Side-chain replacements in a minibinder for 2-iminobutanoate/2-iminopropanoate deaminase

The starting design is an 80-residue minibinder that rests its first and fourth helices against a surface of 2-iminobutanoate/2-iminopropanoate deaminase made mostly of loops. All structures and binding outcomes here are computed predictions, with no measurements behind them.

Target sequence: MKLIYTDQAPAAVGPYSQAVQLSNGFLYISGQLGFDPKTMVLGTDIQTQASQVLANINAILIAANYNKNNVVKTTILLKDINDFSVVNEVYETFFGLHKPARSTFAVKDLPKAGLVEIEIIAFK

Starting binder: QELSEDEQQEMARLKHLAQVLRYYANNEGGFSPEQLAAYKKLDAATDANDLAAARQAKKEVKELFKGSKEIYADMKQYLQ

Modelled complex:
């Protein structure tokens, strides 16, 4: 089991890792929030946060020698279900023709007052 | 400068330590002048990939944030 580290995505602020890679080819990426890794400040709106979440995920995939086409499952957590269409548009632009399995649902609160969080399972 | 594999891993942890402190500096504030100065030293050293300076700044932030219990708890995995 290998822990993945990159400064191109936000550090884990808490007792967890950015990602864990298993020897069987699975990669588990911790739920990402829309923090800019350079400033560690959260984006001001849902579109900015969603775009940054996917950029952070992509940085972690690259650090592990994976790419977005290796993603097999996404879980999207929303502070407000009414943000679904905006997040879905950003998500579609990111994945293009790739269509991972997906769950999406609203939660009472996200850490650090986030509007969107996305966790990833990848396989290659 | 060429860092060994172990030194590269150490630098990666120090960069994450800087990001943790940057989170607190930019979102919560409340650093003493000494804490802020030590954080800025760490931030500059890791940005420059200067391992010796980053190691020294790590020692300073470790001591200066020891009493800031929430912040210190989030720092610990990067302090080894």
């Amino acid at each position: 089991m290998k822990l993945i580290y990159t400064d191109q995505a936000p550090a884990a602020v808490g007792p967890y890792s950015q990602a864990v890679q298993l020897s069987n080819g699975f990669l588990y990426i911790s739920g990402q929030l829309g923090f800019d890794p350079k400033t560690m400040v959260l984006g001001t709106d849902i579109q900015t946060q969603a775009s940054q979440v996917l950029a952070n995920i992509n940085a972690i995939l690259i650090a592990a020698n994976y790419n977005k086409n290796n993603v097999v499952k996404t879980t999207i957590l929303l502070k407000d279900i009414n943000d679904f269409s905006v997040v879905n548009e950003v998500y579609e632009t990111f994945f293009g023709l790739h269509k991972p399995a997906r769950s999406t649902f609203a939660v009472k609160d996200l850490p650090k007052a986030g509007l969107v969080e996305i966790e990833i399972i990848a396989f290659k | 400068q060429e860092l060994s594999e172990d030194e590269q891993q150490e630098m990666a942890r120090l960069k994450h330590l800087a990001q943790v402190l940057r989170y607190y500096a930019n979102n919560e504030g409340g650093f003493s002048p000494e804490q802020l100065a030590a954080y800025k030293k760490l931030d500059a050293a890791t940005d420059a990939n200067d391992l010796a300076a980053a190691r020294q700044a790590k020692k300073e932030v470790k001591e200066l944030f020891k009493g800031s219990k929430e912040i210190y708890a989030d720092m610990k995995q990067y302090l080894q």

Target residues are always labelled as such; all others are the binder's. On helix 1, Lys15 forms a salt bridge with target Asp7, and His16 lies against target Tyr5, Thr6 and Ala11. Gln19 hydrogen-bonds to the backbone of target Asp7, Ala9, Ala11 and Pro37. Arg22, Asn26 and Asn27 bond to the target backbone from Pro37 to Met40, while Tyr23 rests against target Val13, Phe35, Met40 and Lys112. On helix 4, Asp74 touches target Val13, Gln77 bonds to the backbone of target Gly14 and Tyr16, and Tyr78 to that of target Ala12.

Each round modifies the best design so far, called the reference, and is judged against it.

Round 1. K15Y with D74N would impair recognition of the target. True? Prediction: True, recognition is impaired. Tyr15 still touches target Asp7 but has no charge for a salt bridge, and Asn74 stays against target Val13. Hydrogen bonds from Gln19 to target Asp7 and Gln77 to target Tyr16 also disappear. These polar losses may explain the decline, though neither replacement can be singled out.

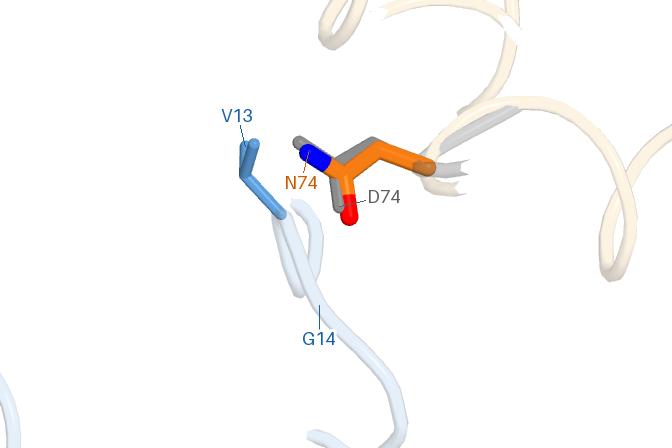
D74N beside target Val13 and Gly14, with the old side chain gray, the new one orange and target residues blue. The close-ups each come from a single predicted structure, whose polar contacts are dashed; only those that persist from model to model count as bonds in the text.

Round 2. How does D74E with Q77E fare compared with the reference? Prediction: It fares far worse. No reliable pose emerges, so the new contacts are unknown. One possible cause is that glutamate, unlike Gln77, cannot donate side-chain hydrogen bonds to the target backbone.

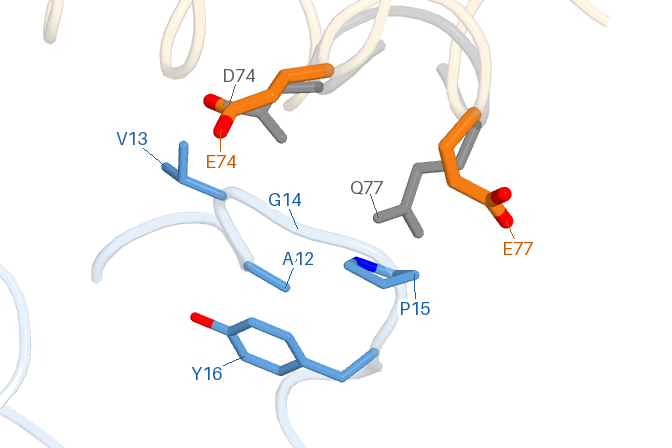
Q77E and D74E beside the target stretch from Ala12 to Tyr16.

Round 3. Does Q19W make the binder bind better? Prediction: No, it binds far worse. The variant cannot be placed on the target with confidence. Gln19 fits against target Pro10, Ala11 and Met40 while bonding to the surrounding backbone, and a bulky indole probably can neither fit there nor reproduce those bonds.

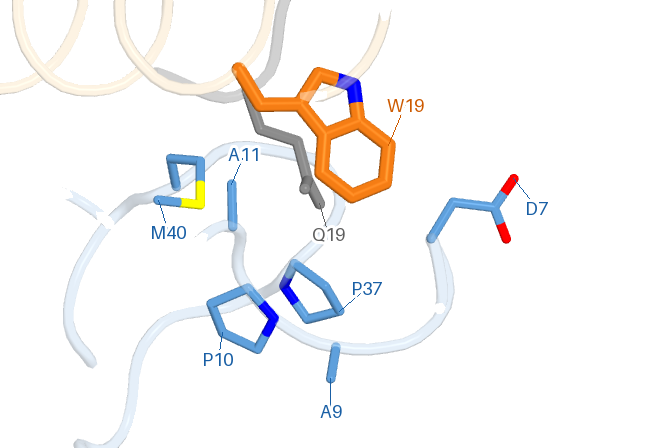
Q19W among target Asp7, Ala9, Pro10, Ala11, Pro37 and Met40.

Round 4. Would you keep Y78L or drop it? Prediction: Drop it; binding suffers. Leucine loses the hydrogen bond to target Ala12 and finds no lasting contact. Gln77 also loses its backbone bonds, and Gln19 its bond to target Asp7, suggesting that tyrosine's reach and hydroxyl help seat the wider interface.

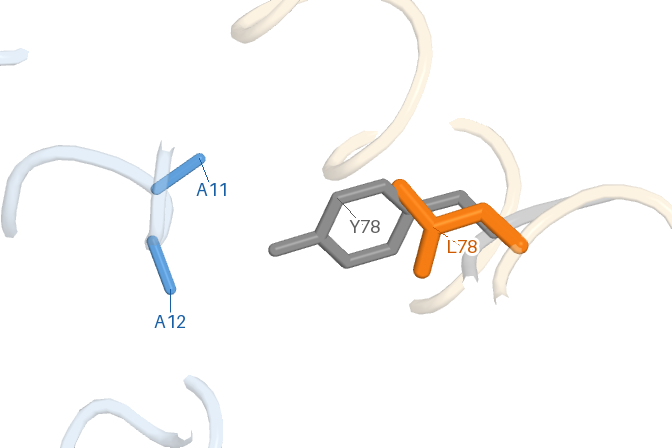
Y78L beside target Ala11 and Ala12.

Round 5. Is Q19A with Q77E likely to improve, impair or maintain binding? Prediction: It likely impairs binding severely. Ala19 retains only a contact with target Met40, and Glu77 merely touches target Pro15. Both positions lose their backbone hydrogen bonds, a plausible cause, though their shares cannot be separated.

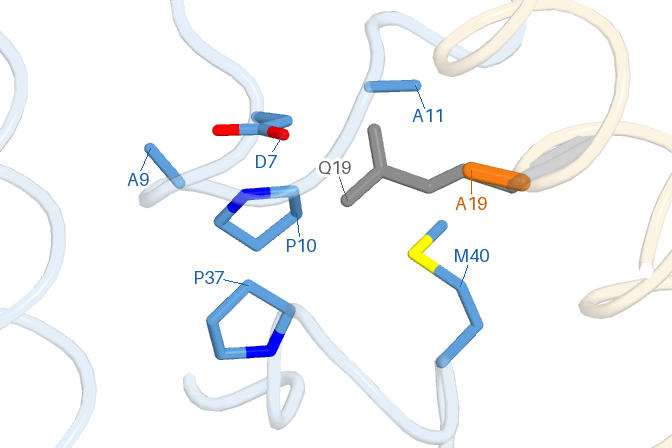
Q19A among target Asp7, Ala9, Pro10, Ala11, Pro37 and Met40.

Round 6. V20W with D74V would impair recognition. True? Prediction: True, and greatly. The modelled complex has no dependable arrangement. Val20 only grazes target Ala11, Ala12 and Val13, so tryptophan may crowd that loop, while Val74 removes a charge beside it. Either could be responsible.

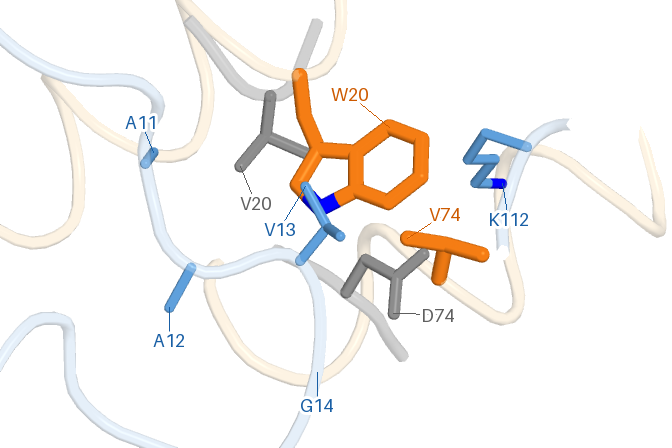
V20W and D74V near target Ala11, Ala12, Val13, Gly14 and Lys112.

Round 7. How does R13M fare? Prediction: It fares better. Arg13 has no stable contact with the target, whereas Met13 lies against target Tyr5. A flexible, nonpolar side chain suits an aromatic ring, which probably explains the gain. This variant replaces the starting design as the reference.

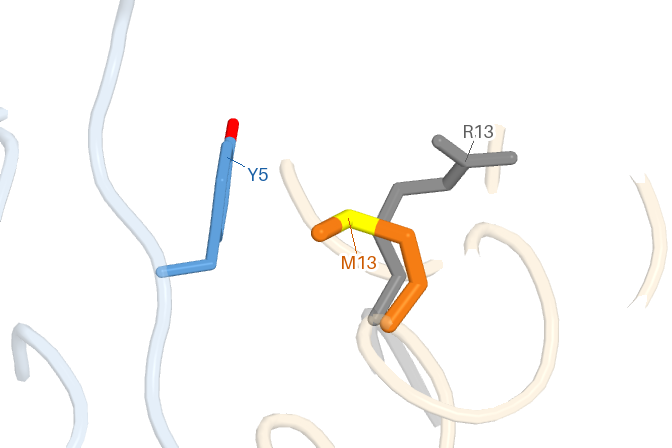
R13M beside target Tyr5.

Round 8. Does A25L strengthen binding? Prediction: No, binding stays about the same. Neither alanine nor leucine at this helix 1 position holds a contact with the target, so the added bulk apparently goes unused. The reference keeps Ala25.

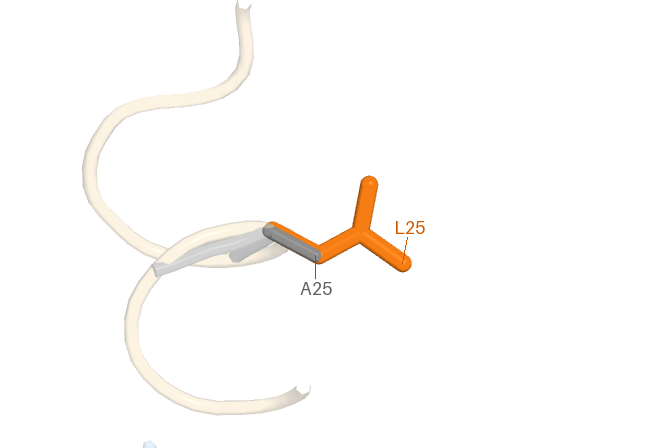
A25L, with no target residue close enough to draw.

Round 9. Would you keep or drop Q19R with Y78E? Prediction: Drop it; binding suffers badly. Arg19 touches target Ala11 but keeps only the backbone bond to target Pro37, and Glu78 loses hold of target Ala12. His16 and Val20 gain contacts, but Met13 leaves target Tyr5 and Lys15 leaves target Asp7. The charged pair seems to shift how the binder sits.

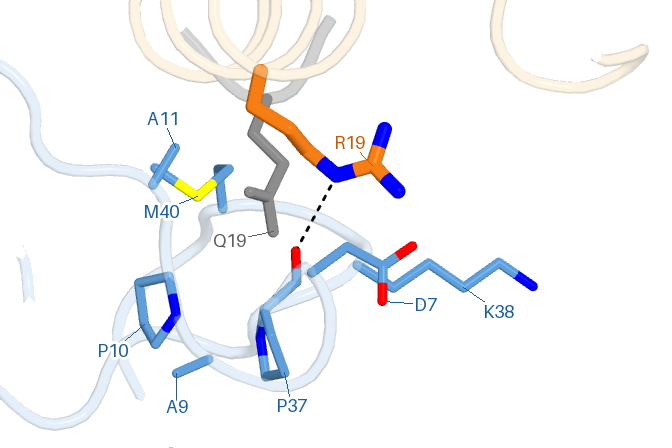
Q19R among target Asp7, Ala9, Pro10, Ala11, Pro37, Lys38 and Met40.

Round 10. Would you expect D47A to improve, impair or maintain binding? Prediction: It likely maintains binding. Position 47, on helix 2, makes no persistent target contact before or after, so its charge appears unimportant to recognition. The reference is unchanged.

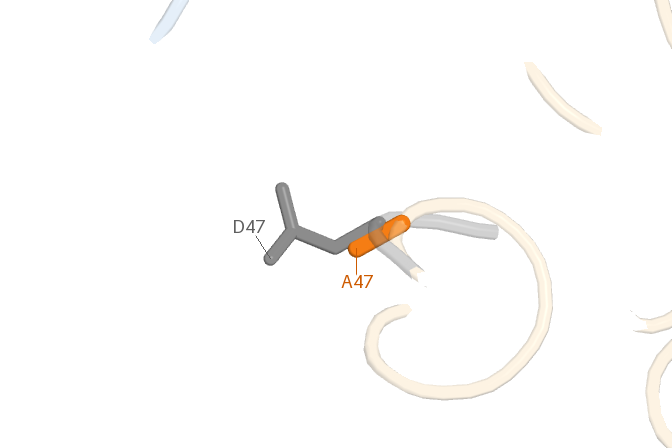
D47A, with no target residue near enough to show.

Round 11. Y23M would impair recognition. True? Prediction: True, recognition weakens. Met23 touches the same target residues as tyrosine: Val13, Phe35, Met40 and Lys112. Val20 gains contact with target Val13, while Gln19 loses its bond to target Asp7. A broad, rigid ring may fill this largely nonpolar patch better than a flexible chain.

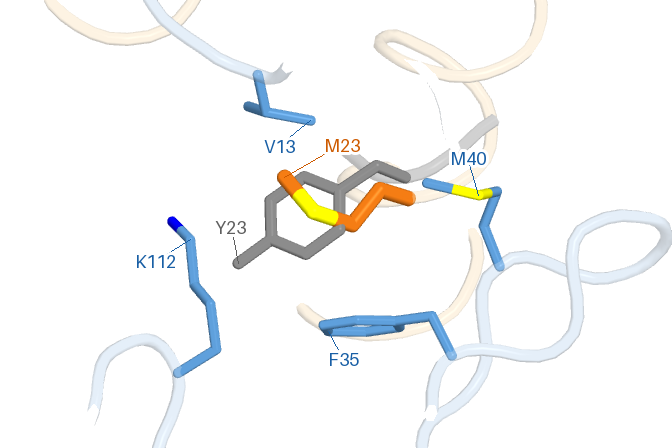
Y23M among target Val13, Phe35, Met40 and Lys112.

Round 12. How does E2N with D47A compare with the reference? Prediction: It fares about equally. Neither position 2, in a loop, nor position 47 engages the target with its old or new side chain. Neither replacement is carried forward.

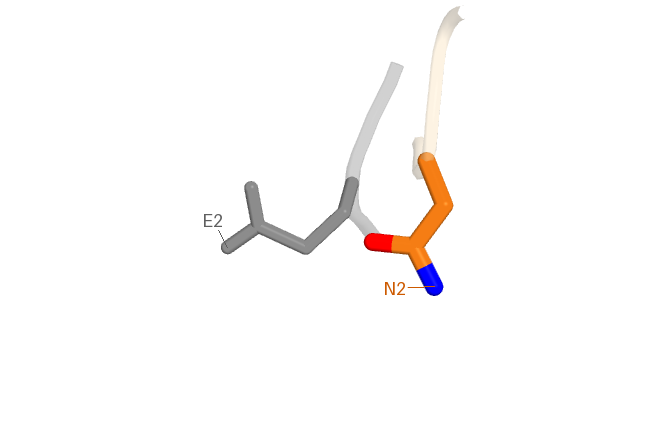
E2N, with no target residue within drawing range.

Round 13. Does H16N with S68D make the binder bind better? Prediction: Yes, binding goes up. The smaller Asn16 keeps the backbone bond to target Thr6 and the contact with target Ala11, giving up histidine's packing against target Tyr5, Thr6 and Gln18. Loop position 68 has no lasting target contact in either form. Tyr78 now touches target Tyr5 and Gln19 adds packing against target Asp7, although Lys15 loses its salt bridge and Asn26 its contact with target Val41. A compact residue at 16 may let its neighbours settle closer, but neither replacement is tested alone. Both join Met13 in the reference.

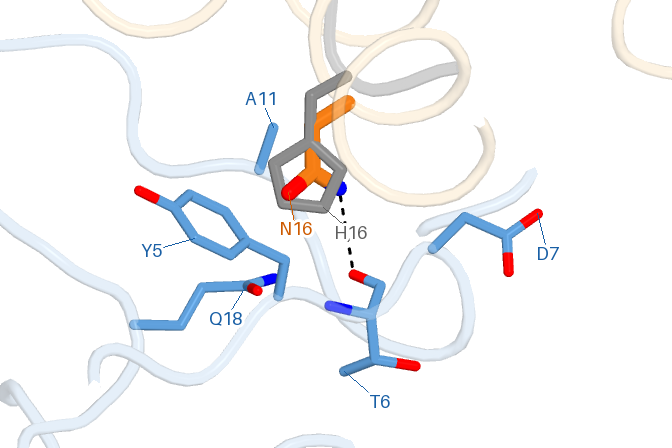
H16N beside target Tyr5, Thr6, Asp7, Ala11 and Gln18.

Round 14. Would you keep R22N or drop it? Prediction: Drop it; binding weakens. Asn22 still bonds to the backbone of target Lys38 and touches target Met40, but loses the bond to target Pro37 and the contact with target Thr39. Asn26 regains target Val41, apparently too little to make up for arginine's reach along this loop.

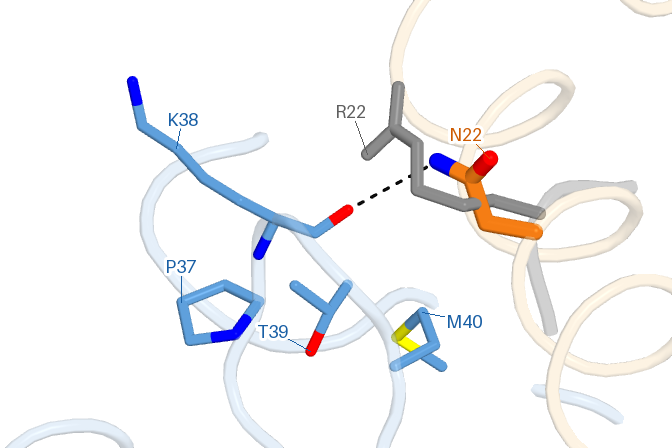
R22N beside target Pro37, Lys38, Thr39 and Met40.

Round 15. Does R22V with Y78R improve, impair or maintain binding? Prediction: It likely impairs binding sharply, leaving no trustworthy pose. Valine's side chain cannot make Arg22's hydrogen bonds, and Arg78 lacks the ring that lay against target Tyr5. Either loss may contribute.

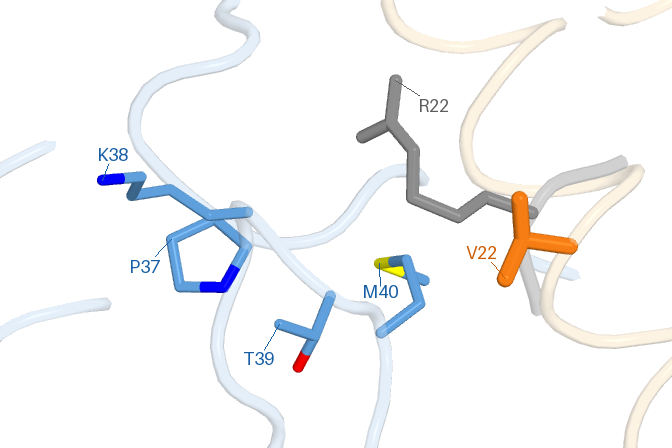
R22V laid onto the reference's pose, beside target Pro37, Lys38, Thr39 and Met40.

Round 16. N16Y would impair recognition. True? Prediction: True, by a wide margin. Tyr16 retains asparagine's contacts, adds a backbone bond to target Tyr5 and presses against target Tyr5, Thr6 and Asp7. Asn26 regains target Val41, but Gln19 loses its packing against target Asp7 and Gln77 its bond to target Tyr16. The ring may displace other parts of the interface, though the contacts alone do not explain so large a drop.

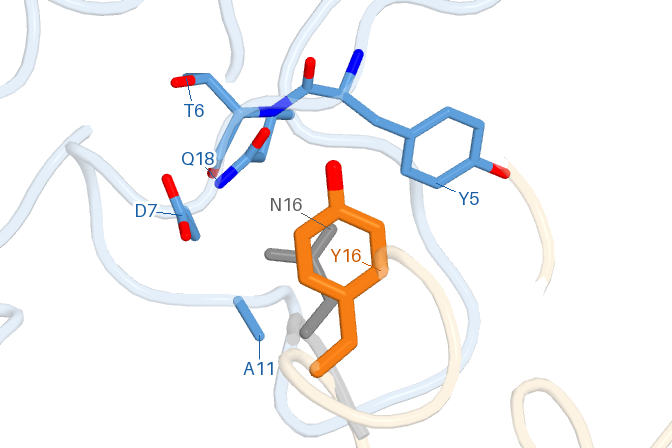
N16Y beside target Tyr5, Thr6, Asp7, Ala11 and Gln18.

The best design carries R13M, H16N and S68D. Its interface is modelled with confidence, and it is predicted to bind far better than the starting design.

Final binder: QELSEDEQQEMAMLKNLAQVLRYYANNEGGFSPEQLAAYKKLDAATDANDLAAARQAKKEVKELFKGDKEIYADMKQYLQ

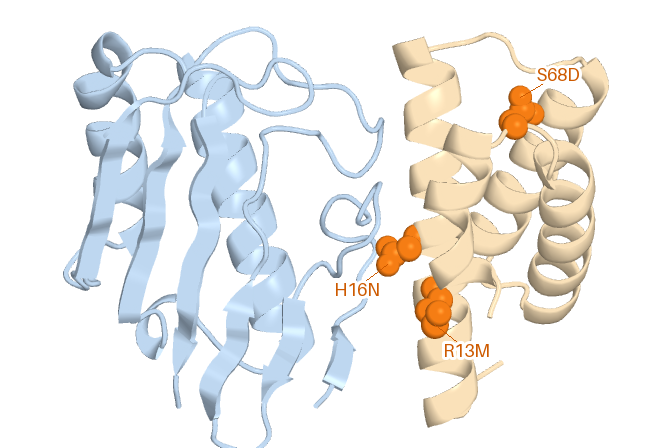
The final complex, with the target pale blue, the binder pale orange and the side chains changed by R13M, H16N and S68D as orange spheres.

The predictions favor a binder that hydrogen-bonds to this target's exposed loop backbone, using glutamine at 19 and probably 77, a long arginine at 22 and tyrosine at 78. Around those bonds, they favor an aromatic ring at 23 and nonpolar methionine at 13 against target Tyr5. Compact, polar Asn16 does best at its position, though it is seen only alongside Asp68. The replacements tried at 2, 25 and 47 make little predicted difference. Lys15 and Asp74 are worth retaining, with the caveat that they change only in paired replacements. The predictions argue against tyrosine at 16, tryptophan at 19 and possibly 20, and side chains too short or chemically unsuited to keep the backbone hydrogen bonds.